# Designing a minibinder for FecR

The target is the iron(III) dicitrate transmembrane sensor protein FecR, from Pseudomonadota.

Target sequence, possibly a single domain: MLTFHDAPLSEVVETLARYRSGVLRCDPAVADLRLSGTFPLGDPDAILQVIAQTLPITLRFITRYWVTLVPA

Starting binder: DESEYIGLIFRVKDKNGNIIYRYAILFPKGSSKKEIKEFKKIALRSIRKSKYKDKKIAKEIAKQIKKAFEKVQ

All structures and binding outcomes here are computed predictions, not measurements.

## The second strand and the target's nonpolar patch

Step 1 applies R22D+L26H+I42Y to the starting binder, the first baseline. In the second strand, R22 and L26 form backbone hydrogen bonds with the target's S36 and T38. R22 also meets target T54 and L55, L26 rests against target P40, A46, I47 and V50, and the helix residue I42 grazes target T38. Predicted binding is much weaker, with no reliable pose. A polar histidine probably suits the nonpolar patch poorly, though any of the three mutations could contribute.

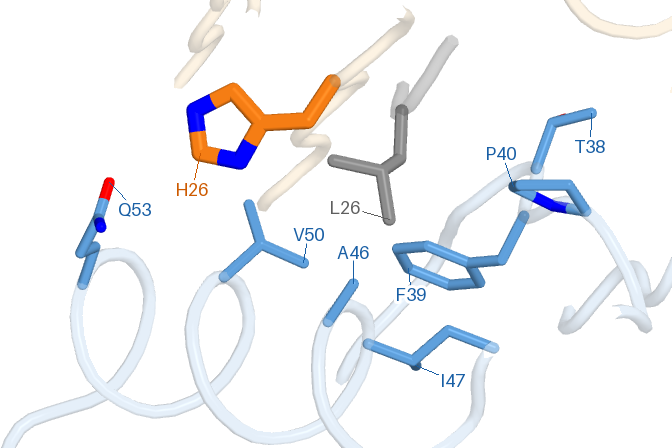
L26H overlaid on the earlier pose near target P40, A46, I47 and V50, with the old side chain gray, the new one orange and target residues blue. These views use one predicted model apiece and draw its polar contacts as dashes; a bond that most other predictions lack is treated as absent in the text.

Step 2 is E2I+Y23M+L26M. The loop residue E2 has no lasting partner, Y23 lies over target S36 and G37 and hydrogen-bonds to T38, and L26 covers the nonpolar patch. The result is much stronger predicted binding, and this design becomes the baseline. I2 reaches target A46, Q49 and V50, while M26 keeps leucine's contacts and adds target F39. M23 gives up the bond to T38. Elsewhere, binder D1, R22 and P28 gain contacts with target D43, P56 and P40, respectively. Broader nonpolar coverage plausibly explains the gain, but no mutation is isolated.

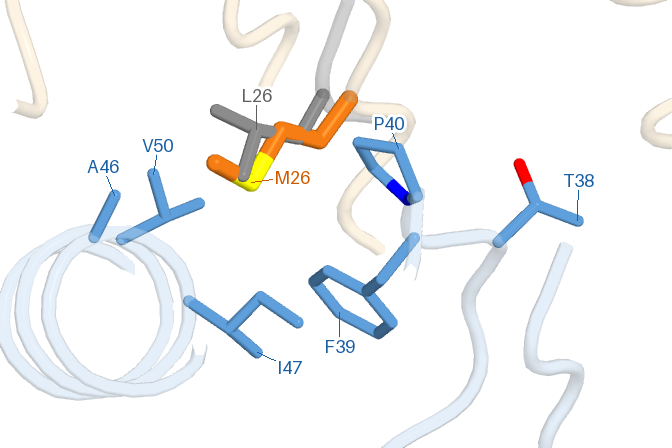
L26M beside target F39, P40, A46, I47 and V50.

## The paired binder strands

Step 3 combines Y5F+I9P+Y52W. In the first strand, Y5 touches target P40, D43 and A46, and I9 touches Q53 and T54; the loop residue Y52 meets target D6. Predicted binding becomes much weaker, and the complex cannot be placed with confidence. Proline lacks the backbone NH used in strand pairing, so it may disrupt the binder's sheet.

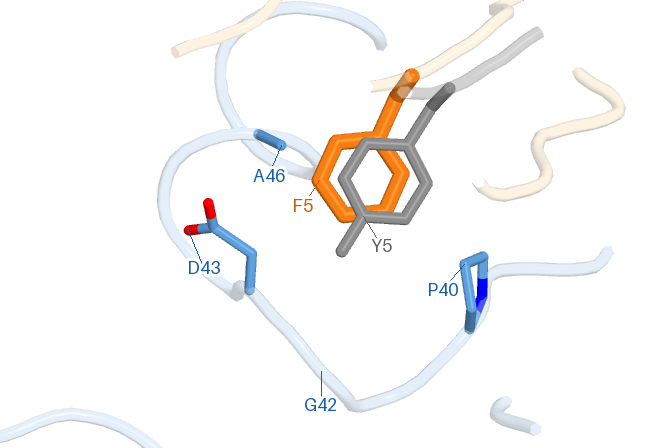
Y5F near target P40, D43 and A46.

Step 4 makes R11F+R22K+A24G+M26Q. R11 hydrogen-bonds to the backbone of target Q53. The other three pair with the target's strand at S36 and T38, with A24 and M26 also touching target F39. No dependable pose emerges, and predicted binding is much weaker. Phenylalanine cannot replace arginine's hydrogen bond, glycine may loosen the strand, and glutamine brings polarity to the nonpolar patch.

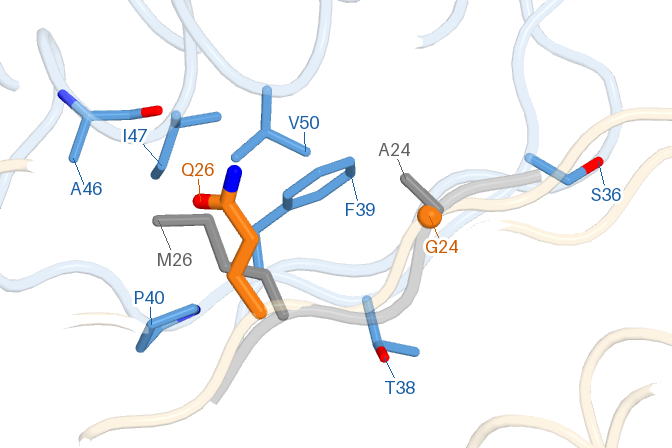
M26Q+A24G overlaid on the earlier pose near target S36, T38, F39 and V50.

Step 5 introduces I25A+P28F+K49R+K53Y. I25 brushes target T38, P28 touches target P40, and neither lysine has a regular partner. This variant's predicted binding is weaker. F28 still meets P40, and Y53 and other binder residues add contacts, notably with target D6. However, I2 loses target A46 and Q49, and Y5 loses D43. Those losses may outweigh the gains.

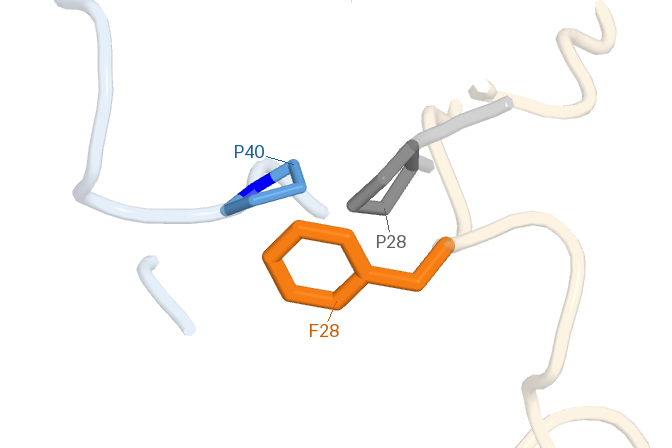
P28F next to target P40.

Step 6 tests Y5K+A24G+F39I. Y5 lies against target P40, D43 and A46, A24 pairs with target S36 and T38, and the binder's F39, in the first helix, touches target M1. Predicted binding is much weaker, without a trustworthy pose. As in step 4, glycine may leave the strand too flexible, though two aromatic rings also disappear.

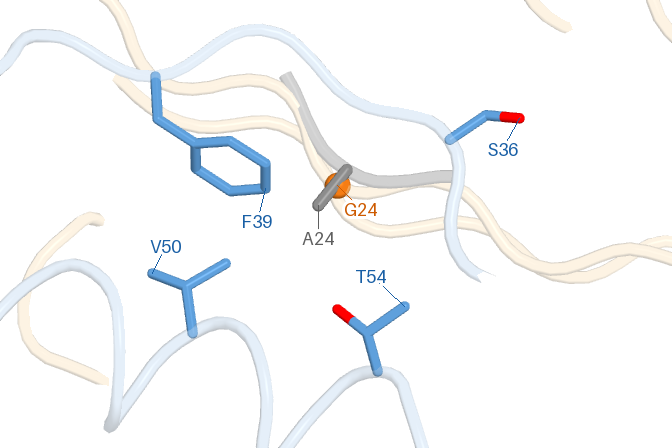
A24G among target S36, F39, V50 and T54.

## Around the target's H5 and D6

Step 7 brings D1S+Y21R+S46H+K49E. Binder D1 makes a backbone hydrogen bond with target D43, Y21 bonds to target S36, S46 bonds to target H5, and K49 has no consistent contact. Predicted binding is stronger, so these mutations join the baseline. R21 trades S36 for a salt bridge with target D6, and H46 both bonds to and leans against target H5. S1 keeps the bond to D43 and E49 skims H5, while I2 loses target A46 and M23 loses G37. Charge pairing and closer histidine packing are likely contributors.

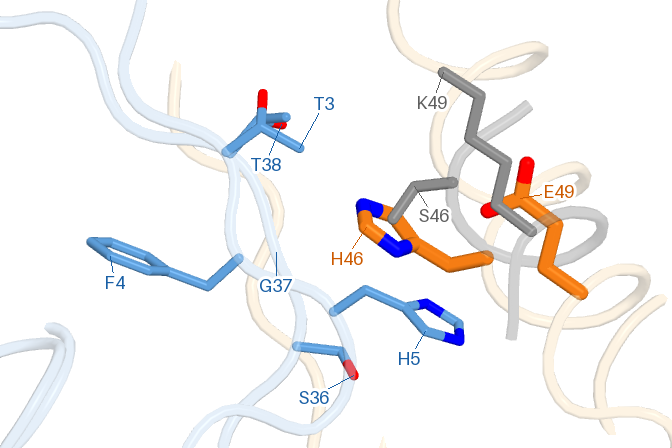
S46H+K49E near target H5, S36 and T38.

## Along the target's strand

Step 8 is G7T+I25A+R45K. G7 in the first strand and R45 in the first helix make no sustained target contact, and I25 only grazes target G37 and T38. The mutations leave predicted binding much weaker. T7 reaches target V50, but A24 loses target T54 and P28 loses P40. I25A also appeared in step 5, suggesting that isoleucine supports the binder's fold, although the contacts alone do not establish this.

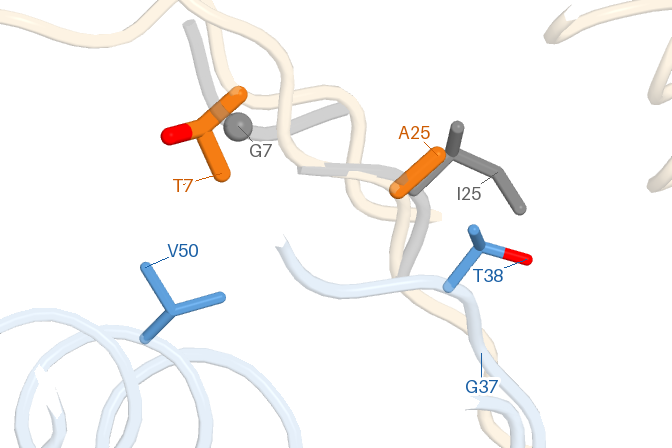
I25A+G7T near target G37, T38 and V50.

Step 9 makes E4D+M23L+G30N+K56A. Of the original residues, only M23 consistently touches the target, at S36. Predicted binding is essentially unchanged, and the baseline stays. L23 keeps that contact, I2 regains target A46, and H46 shifts its hydrogen bond from target H5 to T38. Leucine appears to be an adequate substitute here, and the other three positions remain uninvolved.

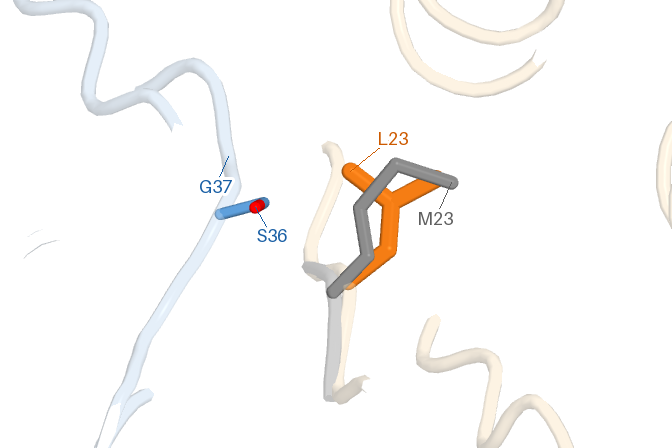
M23L beside target S36 and G37.

Step 10 applies Y5E+R11M+A24P. Y5 adjoins target D43, R11 bonds to target Q53, and A24 pairs with the target's strand while touching its F39 and T54. Much weaker binding is predicted, with the pose uncertain. Proline cannot donate a backbone hydrogen bond, methionine lacks arginine's donors, and glutamate may repel D43.

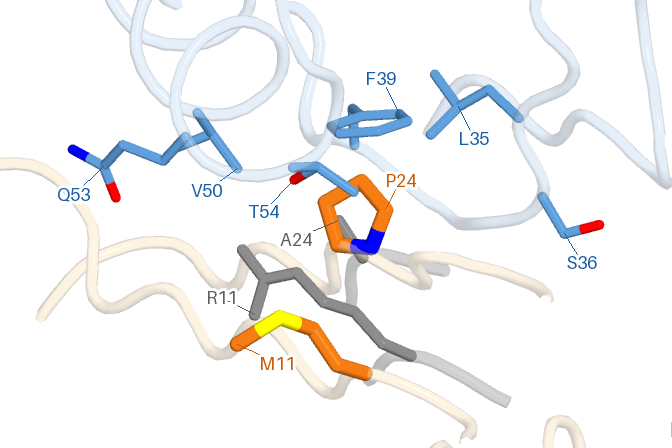
A24P+R11M overlaid on the earlier pose near target S36, F39, Q53 and T54.

Step 11 combines Y5F+R22P+M23S+A24K. Y5 sits by target P40, while R22, M23 and A24 run along target S36, with R22 and A24 supplying backbone bonds. Again predicted binding is much weaker and no convincing complex forms. Proline probably interrupts the pairing, and lysine may be too large for alanine's place.

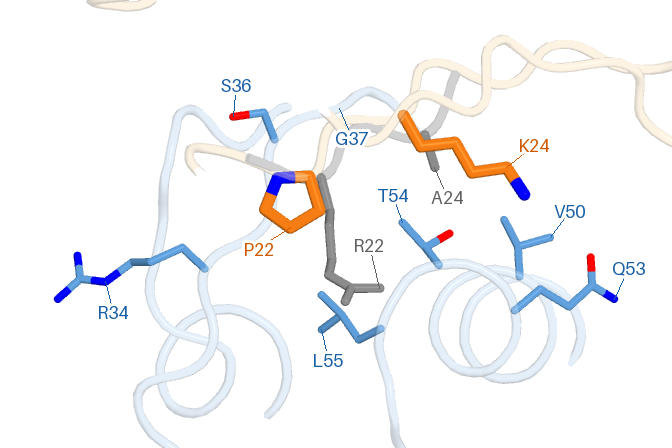
A24K+R22P overlaid on the earlier pose near target S36, V50, T54 and L55.

## The target's helix and flanking loops

Step 12 introduces I2L+Y5P+R22L. I2 touches target Q49 and V50, and Y5 touches P40, D43 and A46. R22 bonds to the backbone of target T54 and extends along L55 and P56. The model gives much weaker predicted binding and no reliable placement. Proline may distort the first strand, while leucine at 22 has no side-chain hydrogen bond to offer.

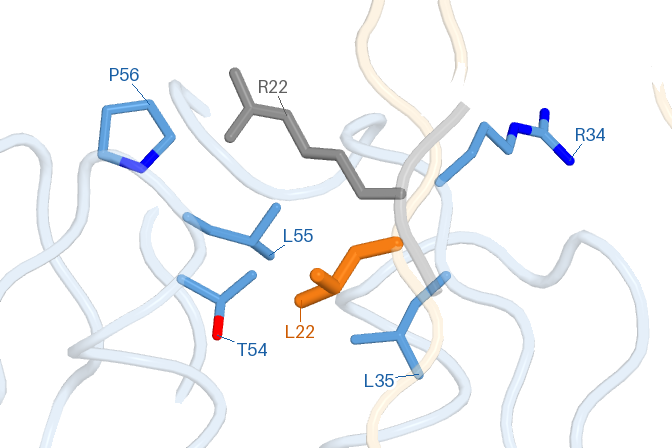
R22L near target T54, L55 and P56.

Step 13 tests R21K+F27T+E49V. R21 forms the salt bridge with target D6, while F27 and E49 lightly touch target P40 and H5, respectively. Predicted binding turns out much weaker. K21 scarcely reaches D6, T27 and P28 lose P40, and H46 loses its bond to H5. Positive charge alone may be insufficient at 21, though removing F27 could also unsettle the fold.

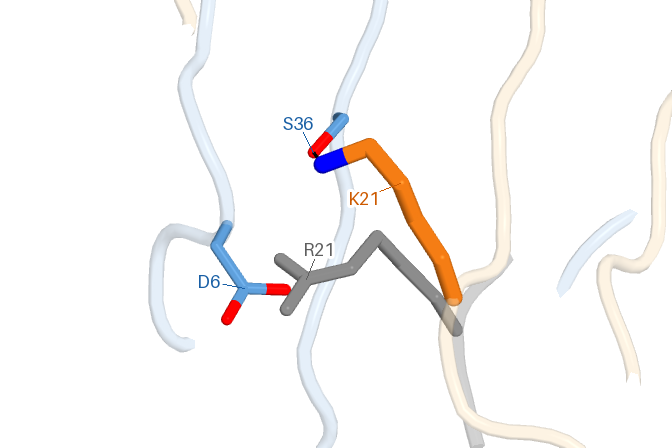
R21K near target D6 and S36.

Step 14 is R22H+G30T+D54S. R22 pairs with target S36 and spans T54, L55 and P56; the binder loop residues G30 and D54 have no stable partners. Here predicted binding is much weaker. H22 keeps the hydrogen bonds and the L55 contact but no longer packs against T54 or P56. Arginine's reach probably matters, although the loop mutations may act indirectly.

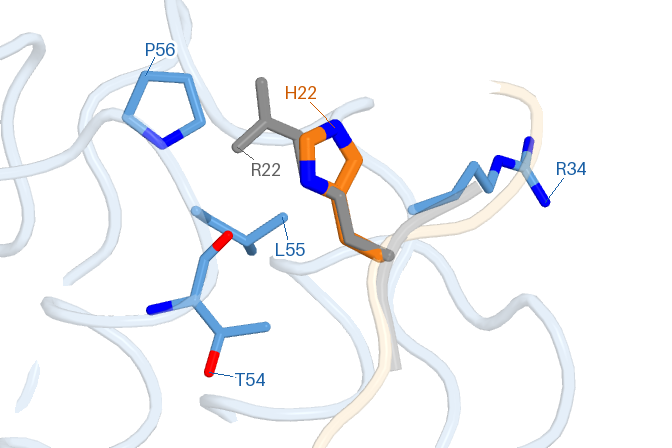
R22H beside target T54, L55 and P56.

## The ends and middle of the paired strand

Step 15 makes Y5H+M23Y+S50T. Y5 covers target P40, D43 and A46, M23 meets target S36, and the helix residue S50 brushes target H5. The combination yields much weaker predicted binding. Y23 recovers target G37 and T38, and T50 bonds to target H5. Yet the binder's new H5 retains only D43, R21 loses its salt bridge, and R22 loses its backbone bond to S36. The added contacts apparently cannot compensate.

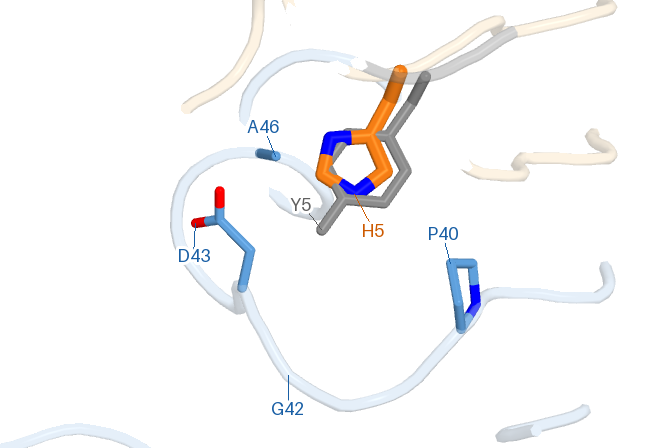
Y5H near target P40, D43 and A46.

Step 16 applies I25T+M26V+F27Y. M26 fills the nonpolar patch, while I25 skims target G37 and T38 and F27 skims P40. Predicted binding is much weaker, and the pose is unresolved. Valine may be too short for the patch, and the more polar neighbors may disturb the binder's own packing.

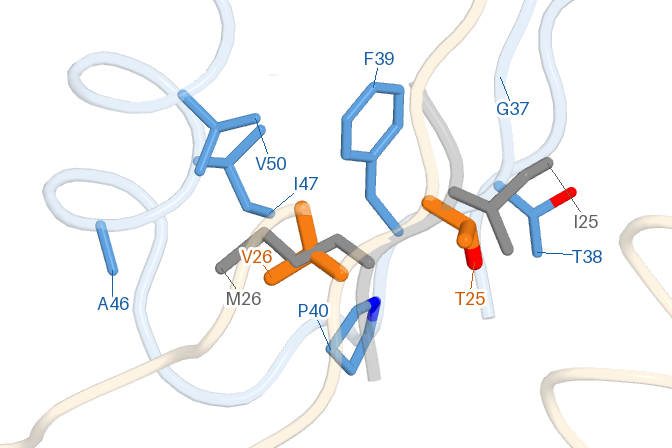
M26V+I25T near target T38, F39, I47 and V50.

## What the predictions favor

The best design comes from step 7 and carries D1S+E2I+Y21R+Y23M+L26M+S46H+K49E. Its modelled interface is confident, and its predicted binding is much stronger than that of the starting binder.

Final binder: SISEYIGLIFRVKDKNGNIIRRMAIMFPKGSSKKEIKEFKKIALRHIRESKYKDKKIAKEIAKQIKKAFEKVQ

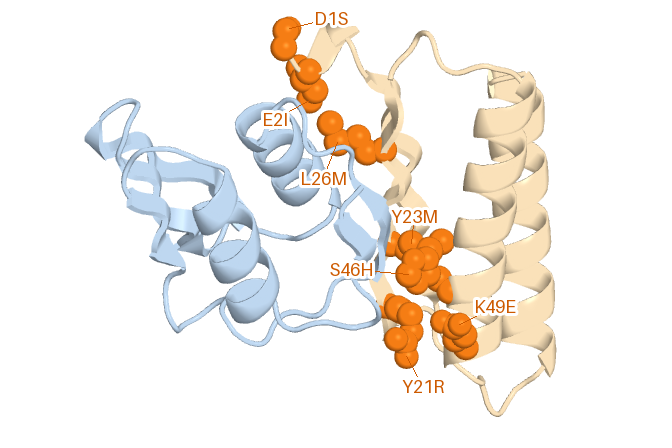
The final complex, with the target pale blue, the binder pale orange and side chains that differ from the start as orange spheres.

The predictions favor a binder strand that pairs with target S36 and T38 through positions 22, 24 and 26. They favor long arginine at 22, small alanine at 24, and flexible, nonpolar methionine at 26 against target F39, P40, A46, I47 and V50. Position 23 accepts methionine or leucine.

Around this strand, binder I2, Y5 and I9 cover the target's helix and adjacent loop, R11 bonds to target Q53, R21 pairs with target D6, and H46 meets target H5.

Because mutations always come in groups, individual preferences remain inferences. The predictions argue against proline or glycine substitutions in the paired strand, polar or shorter residues at 26, and replacing Y5 or R22. They also favor keeping I25 and F27, which may support the fold despite making little contact with the target.